Side-chain replacements in a minibinder against an NAD(P)-dependent oxidoreductase

The target is an NAD(P)-dependent oxidoreductase from Actinomycetes: MSRITVIGGTGYAGSAIVAEAAARGHQVTSLSRSLPDAPVANVIHVQGDATDEAALSAPIEGADFVVAALAPRGPLAGTFREVNRTVARLADAAGATLFVVGGYSSLRPAPGADRFVTDLSHIPAELHGEILAGAALILEDLPATPPSLDWVFVSPALGFGAHAPG

The starting minibinder is: QELVKIIVQFNESILSEEALELLELIMYVLFELASGNPNVLFQVPFKKTLDGEEEEVEVEEGGSLEVVVEKEDDVVYKTFFLKV

Predicted starting complex, target first:
Amino acid sequence: MSRITVIGGTGYAGSAIVAEAAARGHQVTSLSRSLPDAPVANVIHVQGDATDEAALSAPIEGADFVVAALAPRGPLAGTFREVNRTVARLADAAGATLFVVGGYSSLRPAPGADRFVTDLSHIPAELHGEILAGAALILEDLPATPPSLDWVFVSPALGFGAHAPG
Amino acid sequence: QELVKIIVQFNESILSEEALELLELIMYVLFELASGNPNVLFQVPFKKTLDGEEEEVEVEEGGSLEVVVEKEDDVVYKTFFLKV
């Protein structure tokens, strides 16, 4: 049993993580801008804006693990990197280990190949900002965090969420 | 489920048991959301390499996964490719 705080707990991956962690008996706190329509029993659902450091501070204090499952689009367009850096700083101060659920763009499609983010010529220009922000989080921002912070970045492959069988 | 176990095992020397359980949980969820897509690949970068050594790309044959380990600065990137 661990104390787990999920930032972005009503998003695609975040909501599934909240539900599974609660089902396994963990103490889960879920932060999101909107409360879920169907709250998970035995989860502390906190409404708050992740761009507001004060809203992040209380849910992260006392956590064993912080899971950042935020999207680099929508409300966080333009602020995604800053918000995640704040989450990392607060997790470090709390002595928590940080897990980040990220996108595919820092992955290589094959051993020795360039990372996806190095060539966005096949991606519509209006999506470049969010893709670049996602890659910069793992390639620049997380490596720059203090050595006292343990962190793990989990990057699903390009087919994730976009390609379901059938 | 077996792919998740293998990936978790590659991280046993550097993560606490509690962190490995959470890694397994997150990967289980992500795999389920992909509807069992066999092409799902994961990268588990972490900070905490002790030696700062540069390592060549390591490829392990014979398993269901190919694991590539890369060190850049203070980060170790482990990328898991599904063999087809």

All structures here are predicted, and every binding outcome is computed from them rather than measured.

Which direction does predicted binding move when we change the binder's leucines 23 and 25 to tyrosine, tyrosine 28 to arginine and glutamate 70 to tryptophan? Sharply downward. Leu23 originally rests on target Phe99, Leu25 and Tyr28 meet the target helix around Glu20, and Glu70 pairs with target Arg108. The variant cannot be placed reliably, so the cause stays open.

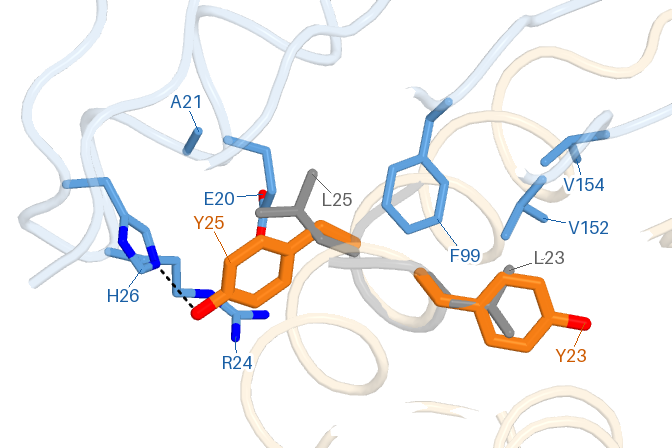
Leucines 23 and 25 to tyrosine, with old side chains gray, new ones orange and target residues, including Phe99 and Arg24, blue. Each close-up shows one of several predicted models, with close polar atoms joined by dashes; the text follows the consensus of the predictions, so the two can differ.

A basic question: what does changing glutamate 18 to aspartate, leucine 25 to methionine, serine 35 to valine and asparagine 39 to alanine do to predicted affinity? It leaves it about the same, so we keep the start. Asp18 still meets target Phe65, and Met25 still covers target Glu20, Ala21 and Arg24. The binder shifts, gaining a backbone hydrogen bond to target Ala157 but losing a salt bridge to target Arg24, perhaps an even trade.

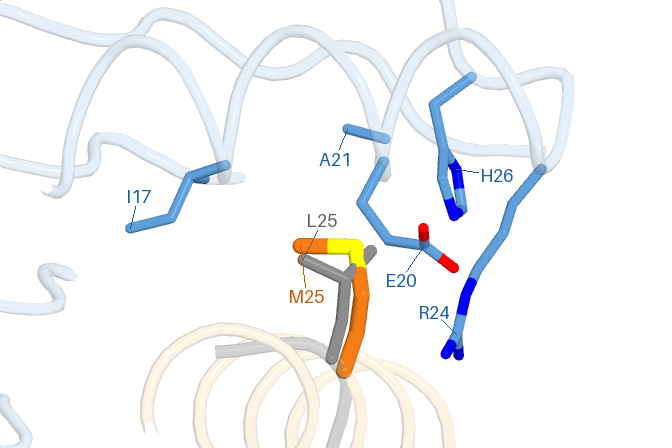
Leucine 25 to methionine, beside target Glu20, Ala21 and Arg24.

True or false: changing glutamate 24 and isoleucine 26 to aspartate, glutamate 66 to methionine and tyrosine 77 to arginine weakens predicted binding. True. Ile26 sits among target Ile17, Val67, Phe99 and Val154, where burying a charge is probably costly. With no dependable model of the variant, that remains an inference.

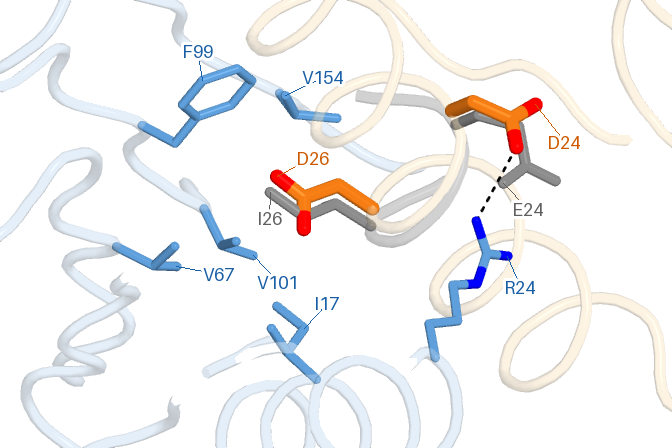
Glutamate 24 and isoleucine 26 to aspartate, near target Arg24, Ile17 and Phe99.

How would changing leucine 23 to tryptophan, leucine 25 to tyrosine, lysine 47 to methionine and phenylalanine 81 to glutamate alter the modelled interaction? It would weaken it greatly. No trustworthy arrangement emerges. Rings at 23 and 25 again suggest crowding, although Lys47's contact with target Trp151 and Phe81's with target Ala110 and Pro111 are also at stake.

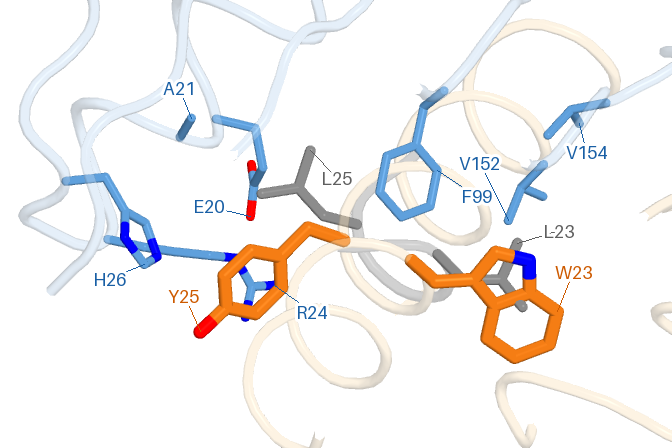
Leucine 23 to tryptophan and leucine 25 to tyrosine, near target Phe99 and Arg24.

Does changing leucine 22 to phenylalanine, leucine 25 to alanine and alanine 34 to lysine make the predicted association less stable? No, stability is about the same. As the binder shifts, Phe22 reaches target Ile4 and Val67 as well as Phe65 and Phe99, while the small Ala25 retains only target Arg24. Gain and loss may cancel.

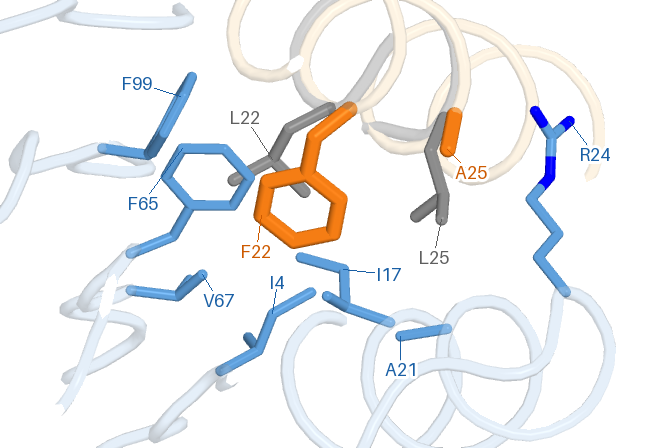
Leucine 22 to phenylalanine and leucine 25 to alanine, with target Phe65, Phe99 and Arg24.

Which way does computed binding move with leucine 25 to phenylalanine, lysine 47 to aspartate, glutamate 66 to glutamine and glutamate 72 to lysine? Downward, so the start remains the running best. The variant's placement is uncertain. Suspects include another ring at 25 and the reversed charge at 72, where glutamate pairs with target Arg115.

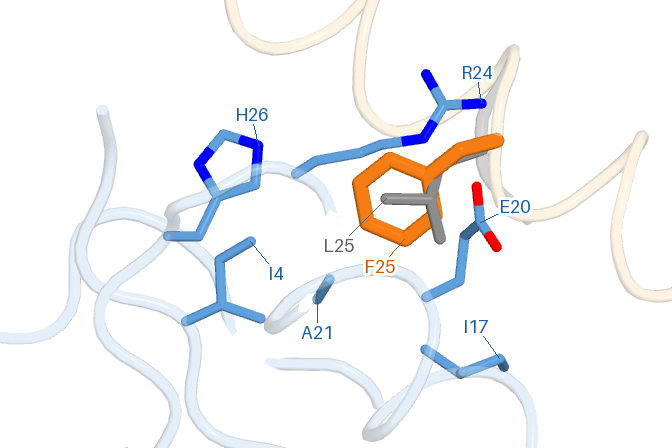
Leucine 25 to phenylalanine, beside target Glu20, Ala21 and Arg24.

What do isoleucine 7 to valine and alanine 34 to methionine do to predicted affinity? They raise it, and this variant becomes the running best. Met34 reaches target Pro156 and Ala157. The binder resettles so that Lys5, Val7 and Gln9 in its first strand form backbone hydrogen bonds with target Ala157, Ser155 and Phe153. This strand pairing plausibly helps, but neither replacement can be credited alone.

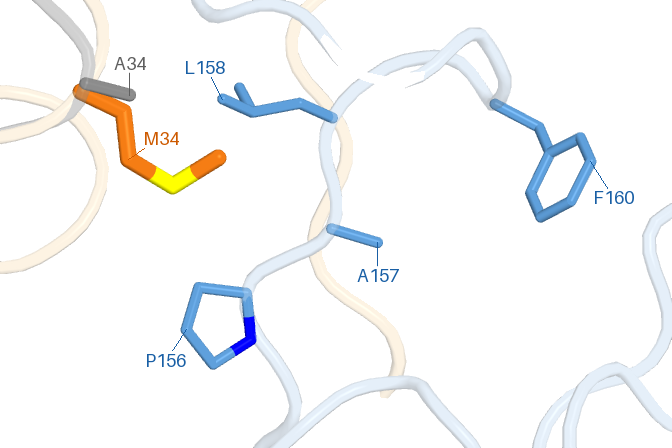
Alanine 34 to methionine, near target Pro156, Ala157 and Phe160.

True or false: isoleucine 26 to tyrosine with tyrosine 28 to glutamine gives a weaker predicted binder. True. Tyr26 trades target Val67 for Val101, which binder Leu30 stops touching, so the ring may intrude on its neighbour. Gln28 exchanges packing against target Glu20 for a hydrogen bond to target Arg24.

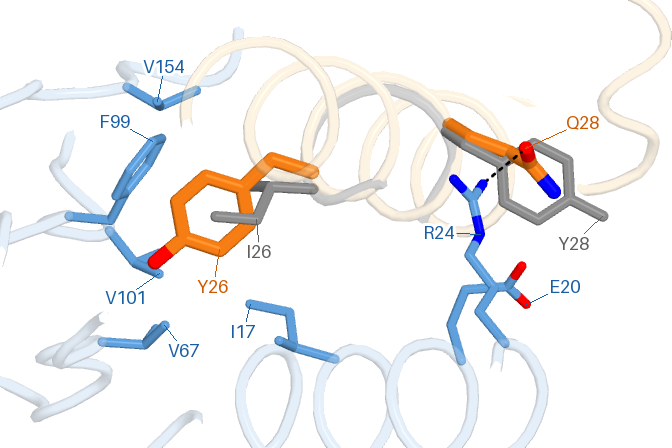
Isoleucine 26 to tyrosine and tyrosine 28 to glutamine, with target Val101, Phe99 and Arg24.

How would phenylalanine 10 to arginine and methionine 34 to glutamate change the modelled interaction? They likely wouldn't, and neither is kept. Arg10 still lies against target Val152. Glu34 leaves target Pro156 and Ala157 for Phe160, and hydrogen bonds to target Tyr12 and the Gly161 backbone. Polar contacts can apparently substitute for nonpolar ones here.

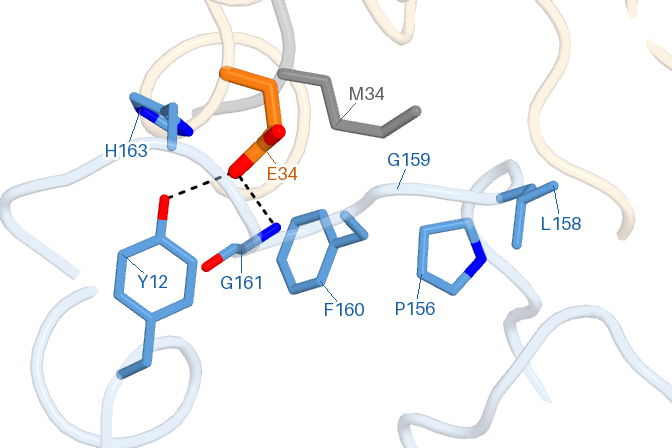
Methionine 34 to glutamate, near target Tyr12, Phe160 and Gly161.

Do asparagine 11 to proline and valine 75 to isoleucine make the predicted association less stable? No, it becomes more stable, and both enter the running best. Both positions still touch target Trp151, while Asn11's hydrogen bonds to the target backbone disappear. The contacts don't explain the gain; proline may stiffen the strand's end.

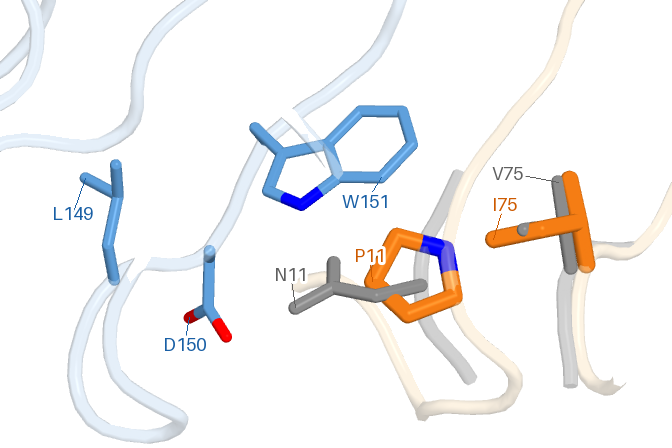
Asparagine 11 to proline and valine 75 to isoleucine, around target Trp151.

Where does predicted binding go with proline 11 to asparagine, serine 35 to threonine and threonine 49 to valine? Downward. Asn11 recovers its hydrogen bonds to the backbone of target Leu149 and Trp151, and positions 35 and 49 make no lasting contact before or after. This points toward proline at 11, and shows that added hydrogen bonds need not improve a design.

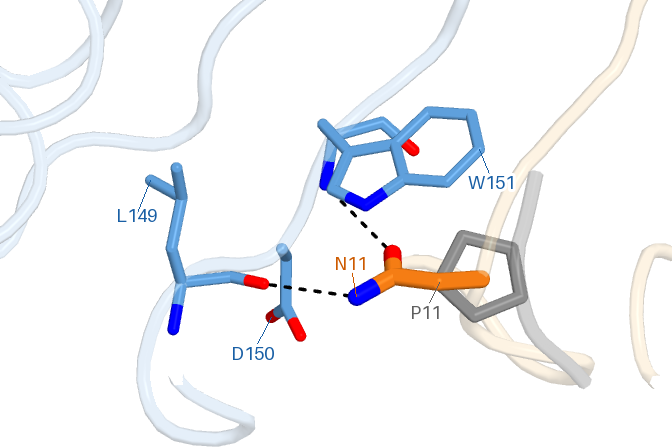
Proline 11 to asparagine, beside target Leu149, Asp150 and Trp151.

Excuse another basic question, but what do glutamate 18 to valine, leucine 23 to phenylalanine and isoleucine 75 to methionine do to expected affinity? They reduce it greatly. The original residues touch target Phe65, Phe99 and Trp151 respectively, and their replacements cannot be located with confidence. Every ring tried at 23 accompanies a large drop, though always alongside other replacements.

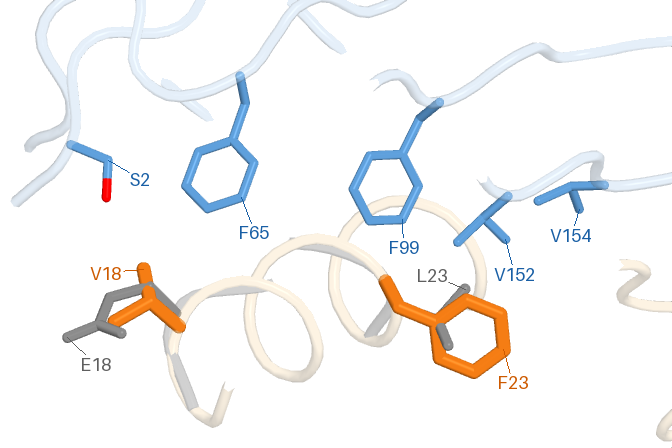
Glutamate 18 to valine and leucine 23 to phenylalanine, near target Phe65 and Phe99.

True or false: serine 13 to lysine, alanine 19 to glutamine and leucine 22 to methionine weaken predicted binding. False, they strengthen it, and all are carried forward. Lys13 forms a salt bridge with target Asp150. Position 19 leaves target Phe65 to hydrogen bond with target Thr97 and Asp150, while flexible Met22 adds target Ile4 to Phe65 and Phe99. Any of these may contribute.

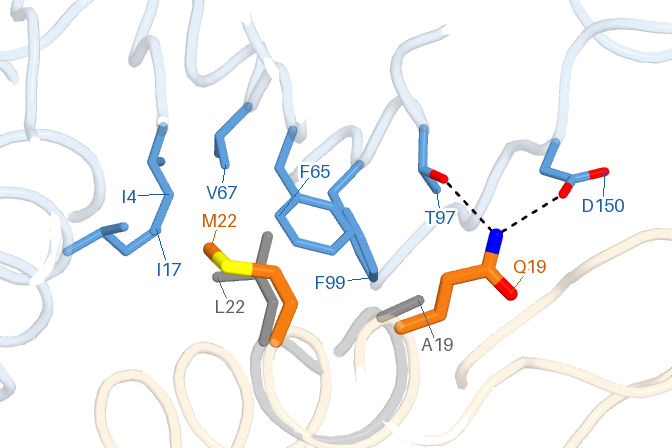
Alanine 19 to glutamine and leucine 22 to methionine, with target Thr97, Asp150 and Ile4.

How would changing isoleucine 6 and proline 11 to leucine affect the modelled interaction? It would weaken it severely. Position 11 loses target Trp151, and position 6 no longer grazes target Val154 through Pro156. The binder shifts, parting Lys5 from target Ala157 and Val7 from target Leu107, which suggests that the first strand loosens.

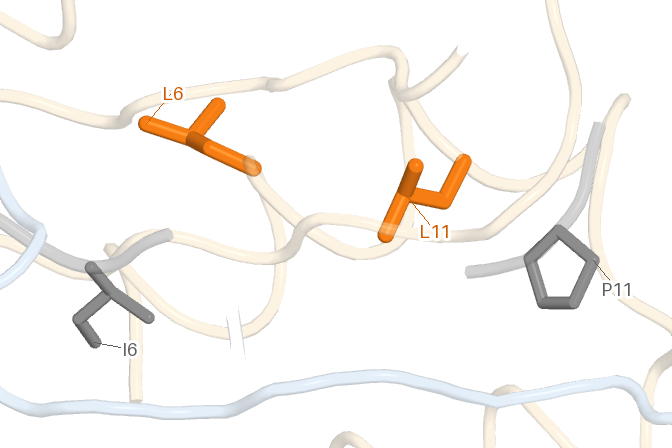
Isoleucine 6 and proline 11 to leucine, with the old binder laid onto the new pose and no target residue near enough to draw.

Do lysine 13 to proline, leucine 33 to glutamine and glutamate 72 to leucine make the computed association less stable? Yes, far less. Salt bridges vanish from position 13 to target Asp150 and from 72 to target Arg108 and Arg115. Gln33 hydrogen bonds to the backbone of target Tyr12 but leaves target Ala16. The lost charge pairs are a likely cause.

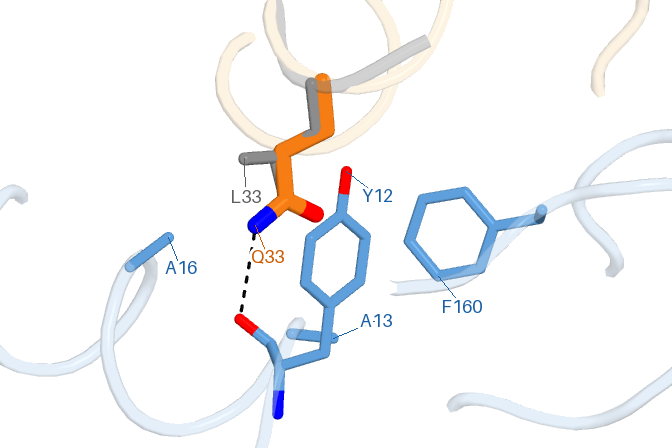
Leucine 33 to glutamine, among target Tyr12, Ala16 and Phe160.

Which direction does predicted binding take with glutamate 2 to methionine, leucine 3 to valine, tyrosine 28 to isoleucine and glutamate 32 to arginine? Upward, giving a new running best. Arg32 forms a salt bridge with target Glu20, which position 28 vacates, although binder Glu24 loses its bridge to target Arg24. Met2 and Val3 make no lasting contact, so replacing an acid with a base near that glutamate is the likeliest explanation.

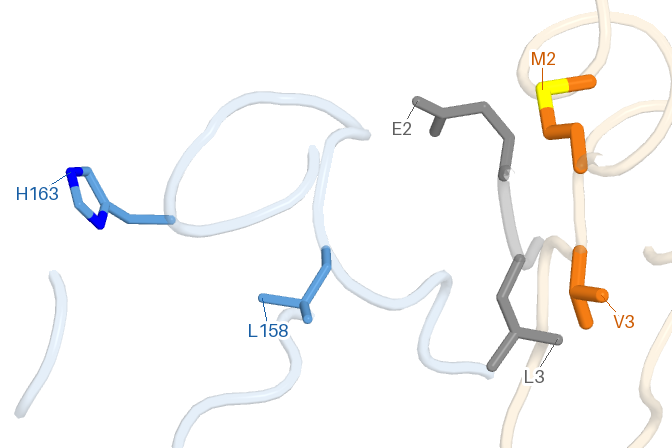
Glutamate 2 to methionine and leucine 3 to valine, with target Leu158 and His163.

What does changing tyrosine 77 and phenylalanine 81 to glutamate do to predicted affinity? It reduces it. Tyr77 lies against target Leu107, whereas Glu77 only brushes target Arg115, and position 81 has no regular partner either way. Lost nonpolar packing may be responsible.

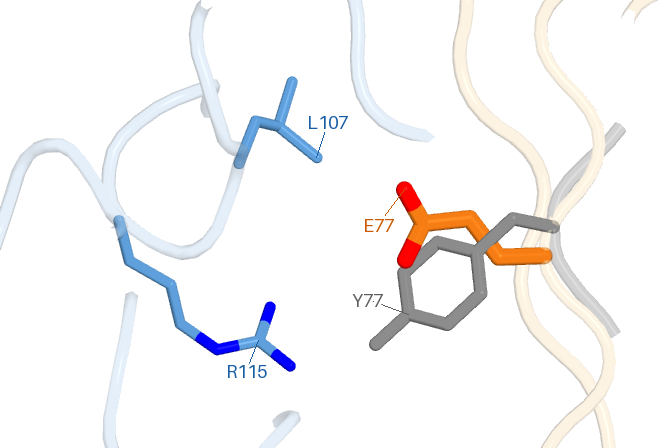
Tyrosine 77 to glutamate, near target Leu107 and Arg115.

The overall best is the variant that introduces Arg32, and it is predicted to bind far better than the start: QMVVKIVVQFPEKILSEEQLEMLELIMIVLFRLMSGNPNVLFQVPFKKTLDGEEEEVEVEEGGSLEVVVEKEDDIVYKTFFLKV

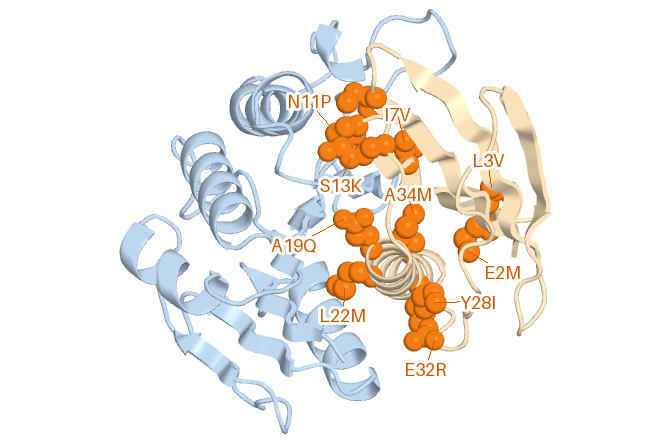
The final complex, with the target pale blue, the binder pale orange and side chains that differ from the start as orange spheres.

What, then, does this target want? The predictions favor a binder helix with aliphatic side chains at 22, 23, 25, 26, 29, 30 and 33, covering the target's nonpolar surface around Ile17, Phe65, Phe99, Val154 and Phe160. They also favor a strand whose residues 5, 7 and 9 pair with the target backbone, with Pro11 and Ile75 against target Trp151 and Tyr77 against target Leu107.

Around that core, they favor complementary polar groups: Lys13 and Gln19 for target Asp150, Arg32 for target Glu20, and Glu72 for target Arg108 and Arg115. Positions 10 and 34 appear tolerant. With the caution that replacements always come in groups here, the predictions argue against rings at 23 or 25, an acid or a ring at 26, giving up Pro11 or Tyr77, and breaking the salt bridges at 13 and 72.